# Shaping a minibinder against the plant globin HBII

Our target is anaerobic nitrite reductase HBII, a hemoglobin from flowering plants.

The target sequence: MSTLEGRGFTEEQEALVVKSWSAMKPNAGELGLKFFLKIFEIAPSAQKLFSFLKDSNVPLERNPKLKSHAMSVFLMTCESAVQLRKAGKVTVRESSLKKLGASHFKHGVADEHFEVTKFALLETIKEAVPETWSPEMKNAWGEAYDKLVAAIKLEMKPSS

The site is a mostly helical surface, with nonpolar side chains from the target's Met71, Leu75, Met76 and Leu100 bordered by its charged Lys25, Arg93 and Lys99. Facing it, we have a helical minibinder of 64 residues.

The starting binder: NEELYQEFIEMFEKYPEFMIEINIEGPVDEEEMEKIVEFVKEMDKKGIKDFDVDDFEKWLEENQ

Co-folded model of the target and the binder:
Amino acid sequence: MSTLEGRGFTEEQEALVVKSWSAMKPNAGELGLKFFLKIFEIAPSAQKLFSFLKDSNVPLERNPKLKSHAMSVFLMTCESAVQLRKAGKVTVRESSLKKLGASHFKHGVADEHFEVTKFALLETIKEAVPETWSPEMKNAWGEAYDKLVAAIKLEMKPSS
Amino acid sequence: NEELYQEFIEMFEKYPEFMIEINIEGPVDEEEMEKIVEFVKEMDKKGIKDFDVDDFEKWLEENQ
């Protein structure tokens, strides 16, 4: 019973992530920007991690570099979560995880930054697909995010 | 433009590892998006699937 229930829940979790992403993906540019704006609303100091923002007089909402970068990060995060749900494990290559880990370590990313990002991600999804949003969808996306972060954190270390 | 953005979005599904590497390198403006899309289309046309950022950078130097 538990194996069948676990397998059934896994398939439901996959469907929740895959279907919601399919609905959101055409709007990834707008959603990516909203995602980053939520991060900066929660943690304004996080803007300092993005050097390309220092030279702009343009409001964040209209900054083309922010929009394009935010879209890319949002796409990477969501596609990786989808592939994780489909495969049942993190599918990002070891070499890419090492590069991601090294980059996050170099920039001094801490646990609180990942938690702010998680909250912003889940709020973005909630606002994008409100008619299908549920505690189950929140958990399915949140768990996938947590597993991706765990894989990145394993590579966040000084060279030894 | 909207078509450029949709093509860029599609590349994350088709070439996730390459796009992860692109993202790690830093922010990508629309001019860079255009070059990335052009490069990936050329790789698609040639049937090359195992390209990376170093290949893209070499391509950029050759297509300046």

All the structures and binding effects we discuss come from prediction, not from experiment. Substitutions are always in the binder, and each variant is built on and compared with the working design, the best one so far.

## The first two helices and the loop that follows

We begin with Phe12 to Leu, Glu13 to His and Pro27 to Val, and predicted affinity decreases sharply. In the starting design, Phe12 lies against the target's Ser72, Leu75 and Met76, Glu13 forms a salt bridge with its Lys25, and Pro27 touches its Phe52 and His69. The variant cannot be placed reliably, so we cannot yet tell which substitution matters.

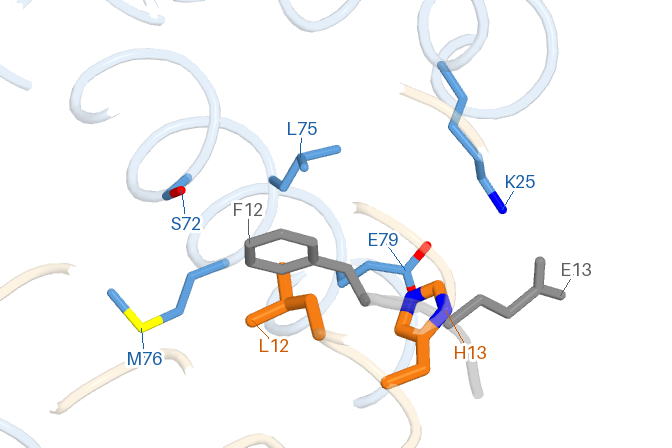
Phe12 to Leu and Glu13 to His near target Lys25, Ser72, Leu75, Met76 and Glu79, with old side chains gray, new ones orange and target residues blue. Dashes in these pictures mark polar contacts in a single prediction; the text goes by what most predictions agree on, which may be fewer bonds.

Next come Glu21 to Asp and Pro27 to Phe, a pair predicted to bind worse. The shorter acid trades a salt bridge with target Lys99 for one with Arg93, while the new ring adds target Lys65 to the proline's contacts. The binder also shifts, and its Glu17 lets go of Arg93. With gains and losses mixed, the contacts offer no clear explanation.

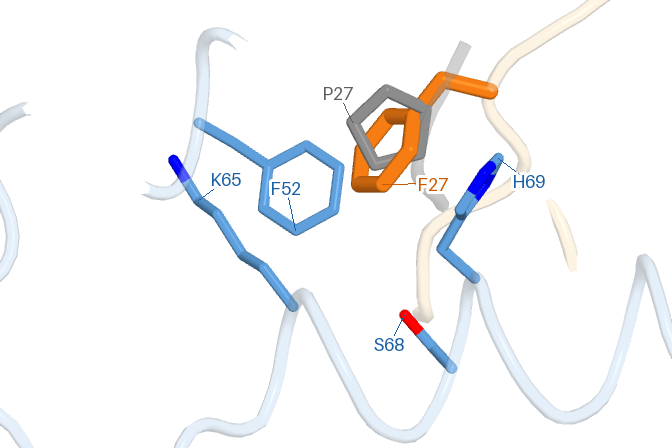
Pro27 to Phe beside target Phe52, Lys65, Ser68 and His69.

With Phe12 to Met and Met33 to Leu, we again expect a weaker binder. Met12 keeps the target's Leu75 and Met76 but misses Ser72. In the third helix, Met33 rested on target Ser68 and Met71, whereas leucine only grazes Met71. Either loss of packing could be responsible.

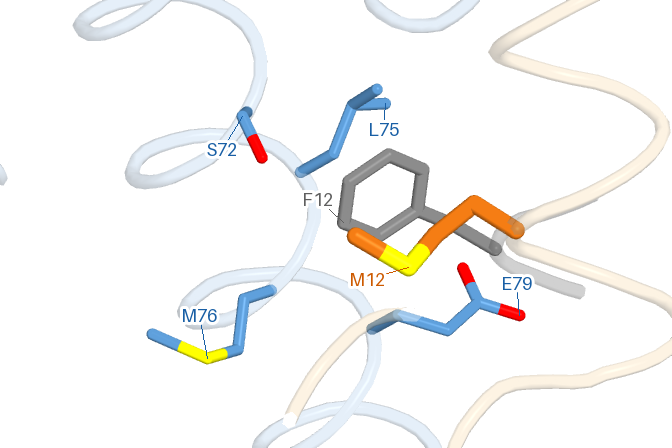
Phe12 to Met among target Ser72, Leu75, Met76 and Glu79.

Changing Ile20 to Phe and Ile24 to Phe decreases predicted affinity. Phe20 retains the target's Met76 and Val92 but loses Leu100, and Phe24 meets the same Lys99 and Leu100 as isoleucine did. The bulky rings find no new partners, and perhaps fit this patch less comfortably.

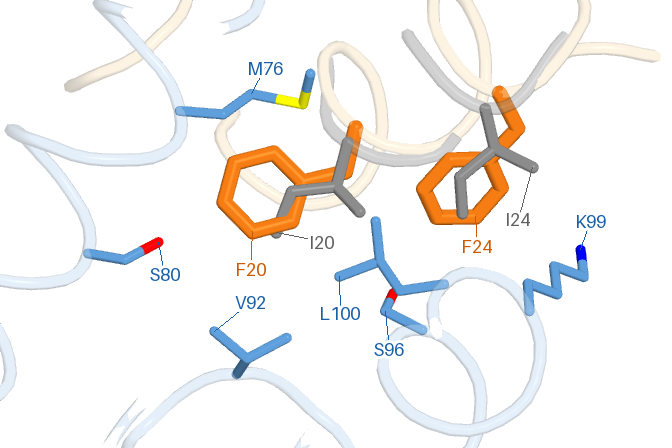
Ile20 to Phe and Ile24 to Phe facing target Met76, Val92, Lys99 and Leu100.

Now take Gln6 to Tyr, Ile9 to Tyr and Pro27 to Leu. By the model, this variant is far less likely to bind, and it has no dependable placement. Gln6 had hydrogen-bonded to the backbone of target Pro26, and Ile9 had nestled among the target's Lys25, Ala28 and Leu75. Tyrosines may crowd that corner, though the loop substitution could also contribute.

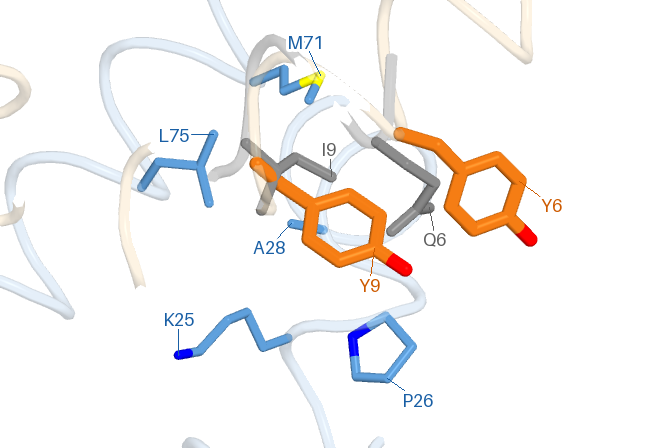
Ile9 to Tyr and Gln6 to Tyr near target Lys25, Pro26, Ala28, Met71 and Leu75.

Phe12 to Leu, on its own, is predicted to bind much worse. Again no trustworthy complex emerges, so this substitution would suffice to account for our first result. Leucine is still hydrophobic, which suggests that covering target Leu75 and Met76 takes the reach and broad face of the ring.

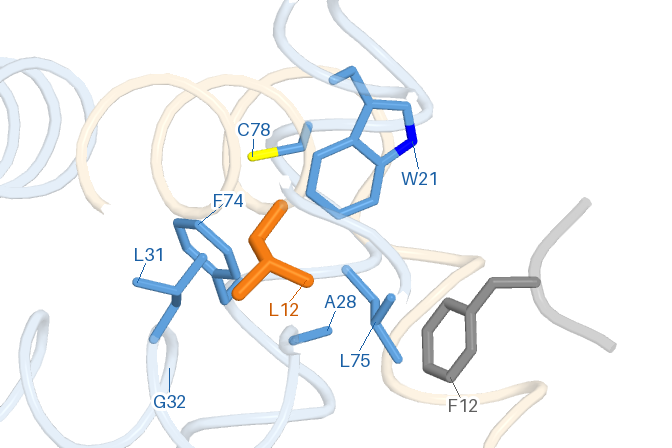
Phe12 to Leu, with the variant overlaid on the earlier pose, and target Trp21, Ala28, Leu31, Phe74 and Leu75 drawn.

We turn to Phe8 to Tyr, Glu21 to Asp and Ile24 to Met, and predicted affinity increases. The binder shifts, and Tyr8 touches target Leu75 as well as Met71. Asp21 gives up the bridge to Lys99 and takes over from binder Glu17 a hydrogen bond to the backbone of target Arg93. Met24 leaves Lys99 too, spanning the target's Met76, Val92 and Leu100, where a flexible nonpolar chain plausibly fits well. We cannot divide the credit, and all three enter the working design.

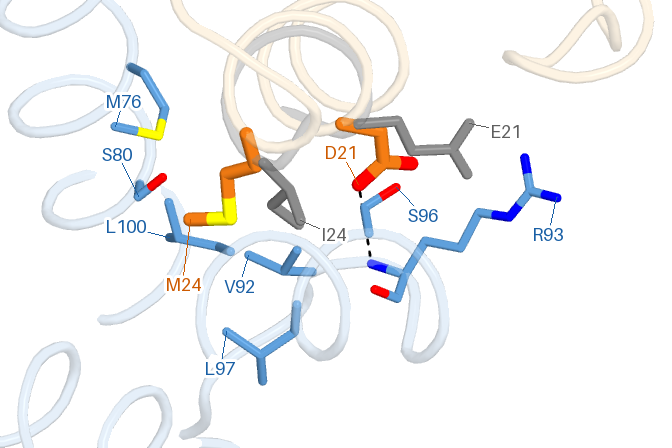
Ile24 to Met and Glu21 to Asp near target Met76, Val92, Arg93, Ser96 and Leu100, with the old binder overlaid on the new pose.

## Along the central helix of the site and out to Arg93

Gln6 to Phe with Phe12 to Met is expected to be a much weaker binder. Phenylalanine cannot make glutamine's hydrogen bond to target Pro26 and finds no lasting contact. Met12 keeps the ring's current partners, target Leu75 and Glu79, but binder Ile9 slips off Leu75. The missing bond and looser packing are both plausible causes.

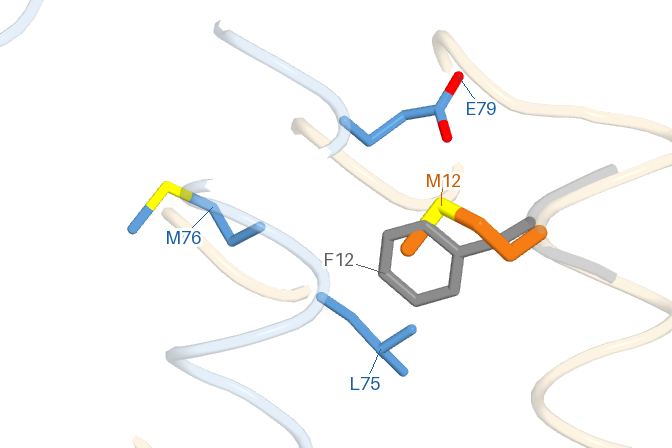
Phe12 to Met beside target Leu75, Met76 and Glu79.

Asn23 to Ala is predicted to bind better. Asparagine hydrogen-bonded to target Ser72 and touched Met76, and alanine keeps only the Met76 contact. Binder Tyr8 now bonds to Ser72, however, and Met24 reaches target Leu97, although some contacts from binder Tyr5 and the loop fade. A small, helix-favoring residue seems to let its neighbors settle in. Ala23 joins the working design.

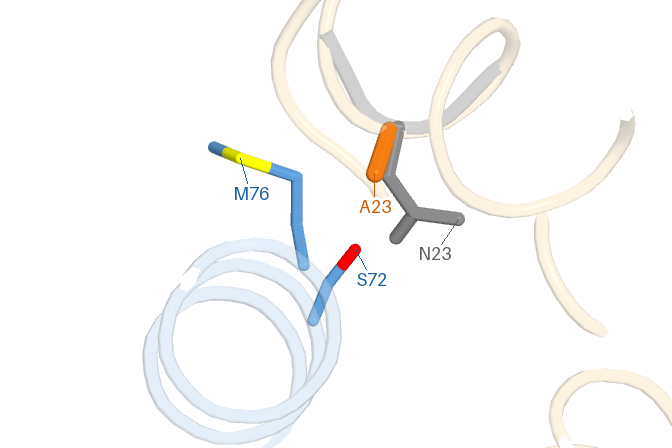
Asn23 to Ala next to target Ser72 and Met76.

Combining Asp21 to Asn, Pro27 to Arg and Val28 to Ile leaves predicted affinity about the same. Asn21 preserves the bond to the target's Arg93 backbone and adds one to that of Thr91. Arg27 bonds to the target's Leu49 backbone and touches Phe52 and His69, while Ile28 exchanges a backbone bond with Ser68 for one with His69. New bonds need not bring a net gain, and we keep the working design.

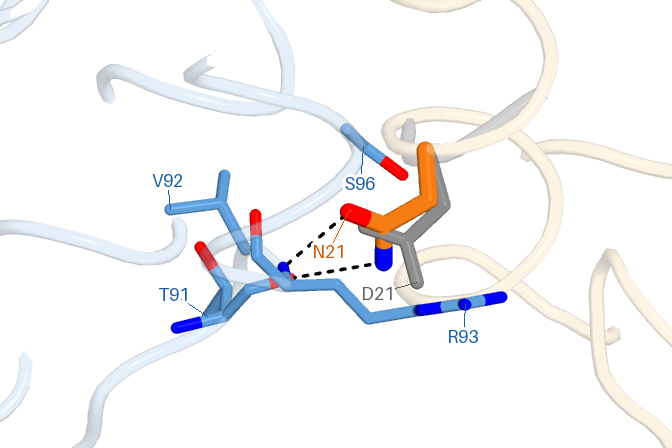
Asp21 to Asn beside target Thr91, Val92, Arg93 and Ser96.

For Ile9 to Val with Val53 to Phe, predicted affinity decreases steeply. Val9, one carbon shorter, keeps the target's Lys25 and Leu75 but loses Ala28 and Met71, and binder Gln6 loses its hydrogen bond. Position 53, in the fourth helix, touches target Arg93 either way. The contacts point toward an underfilled space at position 9, although the ring at 53 is not cleared.

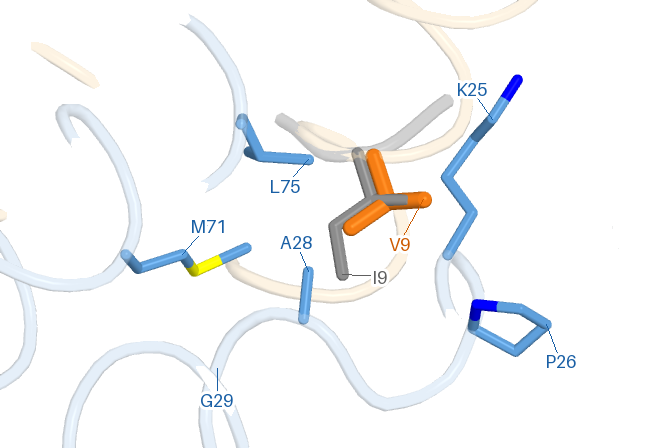
Ile9 to Val among target Lys25, Pro26, Ala28, Met71 and Leu75.

Asp54 to Lys makes the design far less likely to bind, by the model. The aspartate formed a salt bridge with target Arg93, and lysine holds no persistent contact. We have probably turned an attraction into a repulsion.

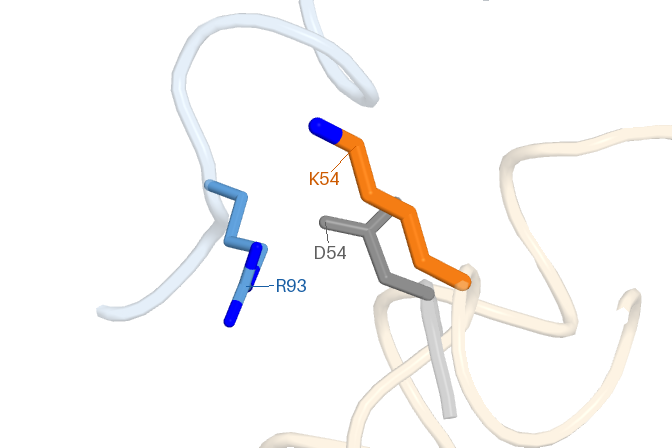
Asp54 to Lys opposite target Arg93.

Glu17 to Asn brings little change in predicted affinity, and we do not keep it. Glutamate leaned on target Thr91, and asparagine just brushes Thr91 and Gln83. Binder Met24 also loses target Leu97. In this pose Glu17 makes no salt bridge, which may be why its charge is dispensable.

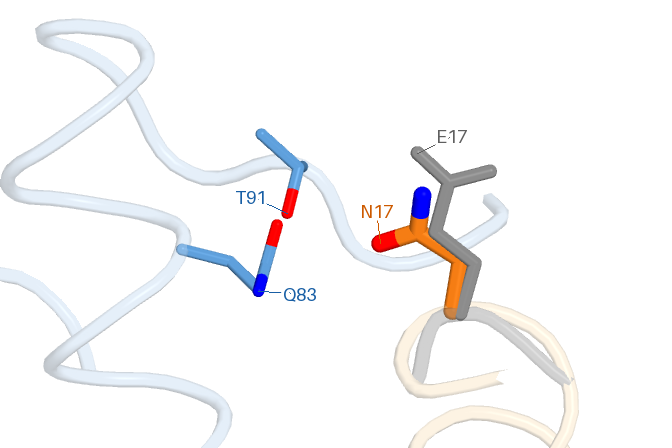
Glu17 to Asn near target Gln83 and Thr91.

Together, Glu13 to Tyr, Ile20 to Asn and Asp21 to Glu are predicted to bind much worse. Tyr13 extends from the target's Lys25 to its Trp21 and Leu75, but polar Asn20 moves from target Glu79 to the nonpolar Met76, and Glu21 loses hold of Arg93. Binder Tyr8 also parts from target Ser72 and Leu75. The disruption is too widespread to assign to one substitution.

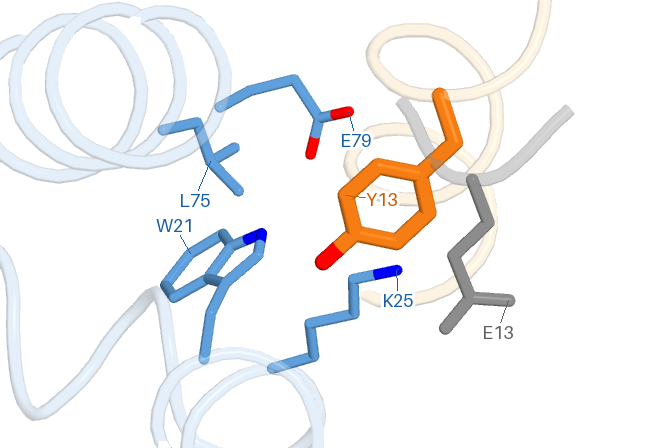
Glu13 to Tyr near target Trp21, Lys25, Leu75 and Glu79.

## Around the target's Ser68

With Met33 to Asn, we expect a far weaker binder. Methionine covered target Ser68 and Met71, while asparagine offers just a hydrogen bond to Ser68. That bond apparently cannot replace a long nonpolar side chain, in keeping with the poor reach of leucine earlier.

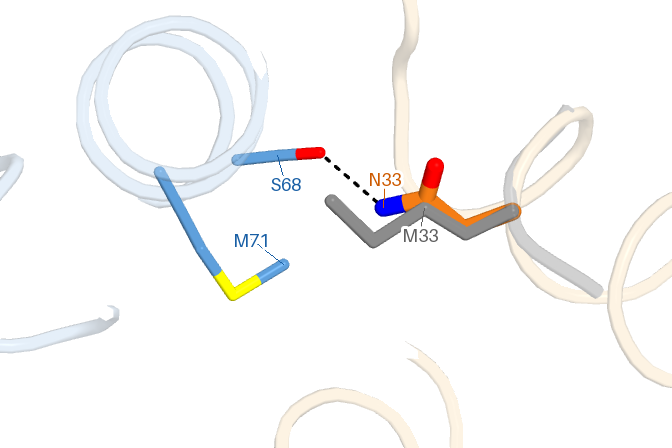
Met33 to Asn facing target Ser68 and Met71.

Glu30 to Thr is predicted to bind about as well as the working design, which stays unchanged. Glutamate only skimmed target Pro64 and Ser68. Threonine hydrogen-bonds to Ser68, but the backbone of binder Val28 switches from Ser68 to His69, so the effects may cancel.

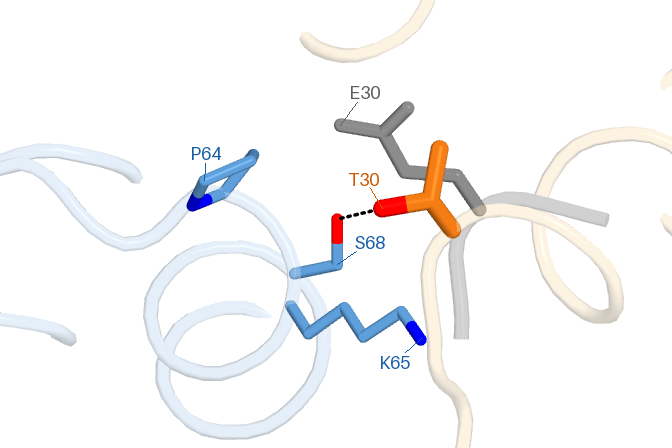
Glu30 to Thr near target Pro64, Lys65 and Ser68.

## The second helix and the adjoining loop

Met24 to Glu with Glu25 to Gly produces a large decrease in predicted affinity. Met24 sat among the target's Met76, Val92, Ser96, Leu97 and Leu100, and glutamate reaches only Lys99 and Leu100. Glycine gives up Glu25's hydrogen bond to target Ser96 and salt bridge to Lys99, and may loosen the helix. Binder Asp54 also loses its bridge to Arg93. A charge facing this greasy patch is probably costly, but it is not tested alone.

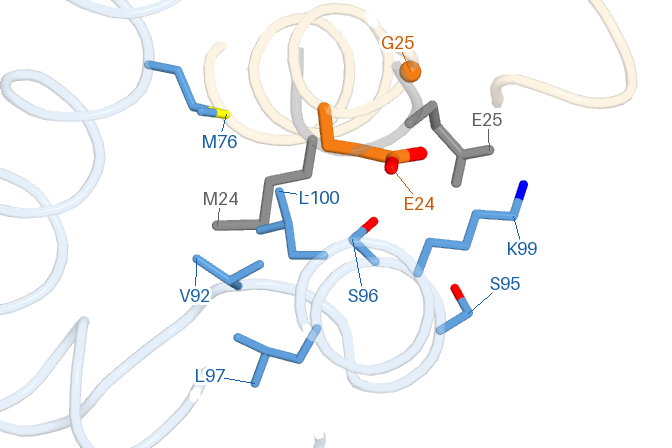
Met24 to Glu and Glu25 to Gly facing target Met76, Val92, Ser96, Leu97, Lys99 and Leu100.

By the model, Asp21 to Pro is much less likely to bind. The hydrogen bond to the target's Arg93 backbone disappears, leaving only glancing contact with Arg93 and Ser96. Proline also lacks the backbone NH that a helix relies on, so it may distort the binder as well.

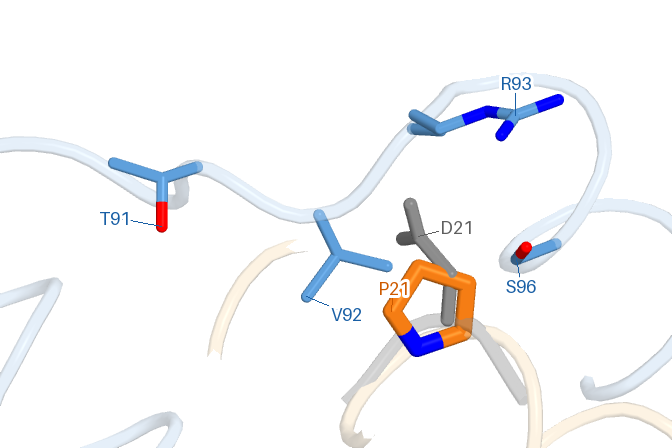
Asp21 to Pro beside target Thr91, Val92, Arg93 and Ser96.

With Pro27 to Phe and Glu32 to Lys, predicted affinity increases. Proline was by now hardly touching target His69, whereas the ring engages Phe52, Lys65 and His69. Binder Val28 gains a backbone bond to His69, and Glu13 regains its bridge to target Lys25. Position 32 has no regular target contact before or after, so the ring is the likelier contributor, though it is not isolated. Phe27 appeared earlier in a variant predicted to bind worse, which suggests that context matters. Both substitutions enter the working design.

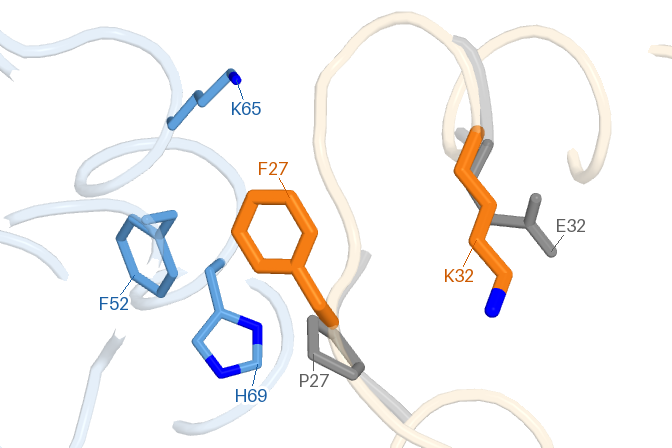
Pro27 to Phe against target Phe52, Lys65 and His69.

## The assembled interface

That working design is our overall best, carrying Phe8 to Tyr, Glu21 to Asp, Asn23 to Ala, Ile24 to Met, Pro27 to Phe and Glu32 to Lys. It is predicted to bind far better than the start, with a confidently modelled interface.

The final binder: NEELYQEYIEMFEKYPEFMIDIAMEGFVDEEKMEKIVEFVKEMDKKGIKDFDVDDFEKWLEENQ

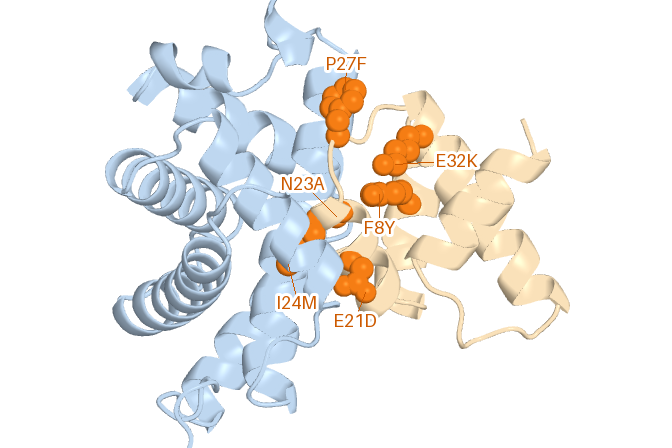
The whole final complex, with the target pale blue, the binder pale orange and side chains that differ from the start as orange spheres.

So what does this target want? The predictions favor well-fitted packing over its Met71, Leu75 and Met76, supplied by the binder's Tyr8, Ile9 and Phe12, with a small alanine at 23. They favor methionine at binder position 33 near target Ser68, and at 24 against Val92, Leu97 and Leu100. In this setting they also favor a ring at binder position 27, beside target Phe52 and His69. The support for positions 8, 9, 24 and 27 comes only from combined substitutions.

Around the rim, the predictions favor an acid at binder position 54 for target Arg93, and a short polar residue at 21 to bond with that arginine's backbone. The best design also keeps Gln6 for the target's Pro26, Glu13 for its Lys25 and Glu25 for its Lys99, while binder positions 17 and 30 appear more forgiving.

The clearest things to avoid, by these predictions, are leucine at 12, proline at 21, asparagine at 33 and a positive charge at 54. More tentatively, they argue against shrinking Ile9 and against bulky rings at 6, 9, 20 and 24.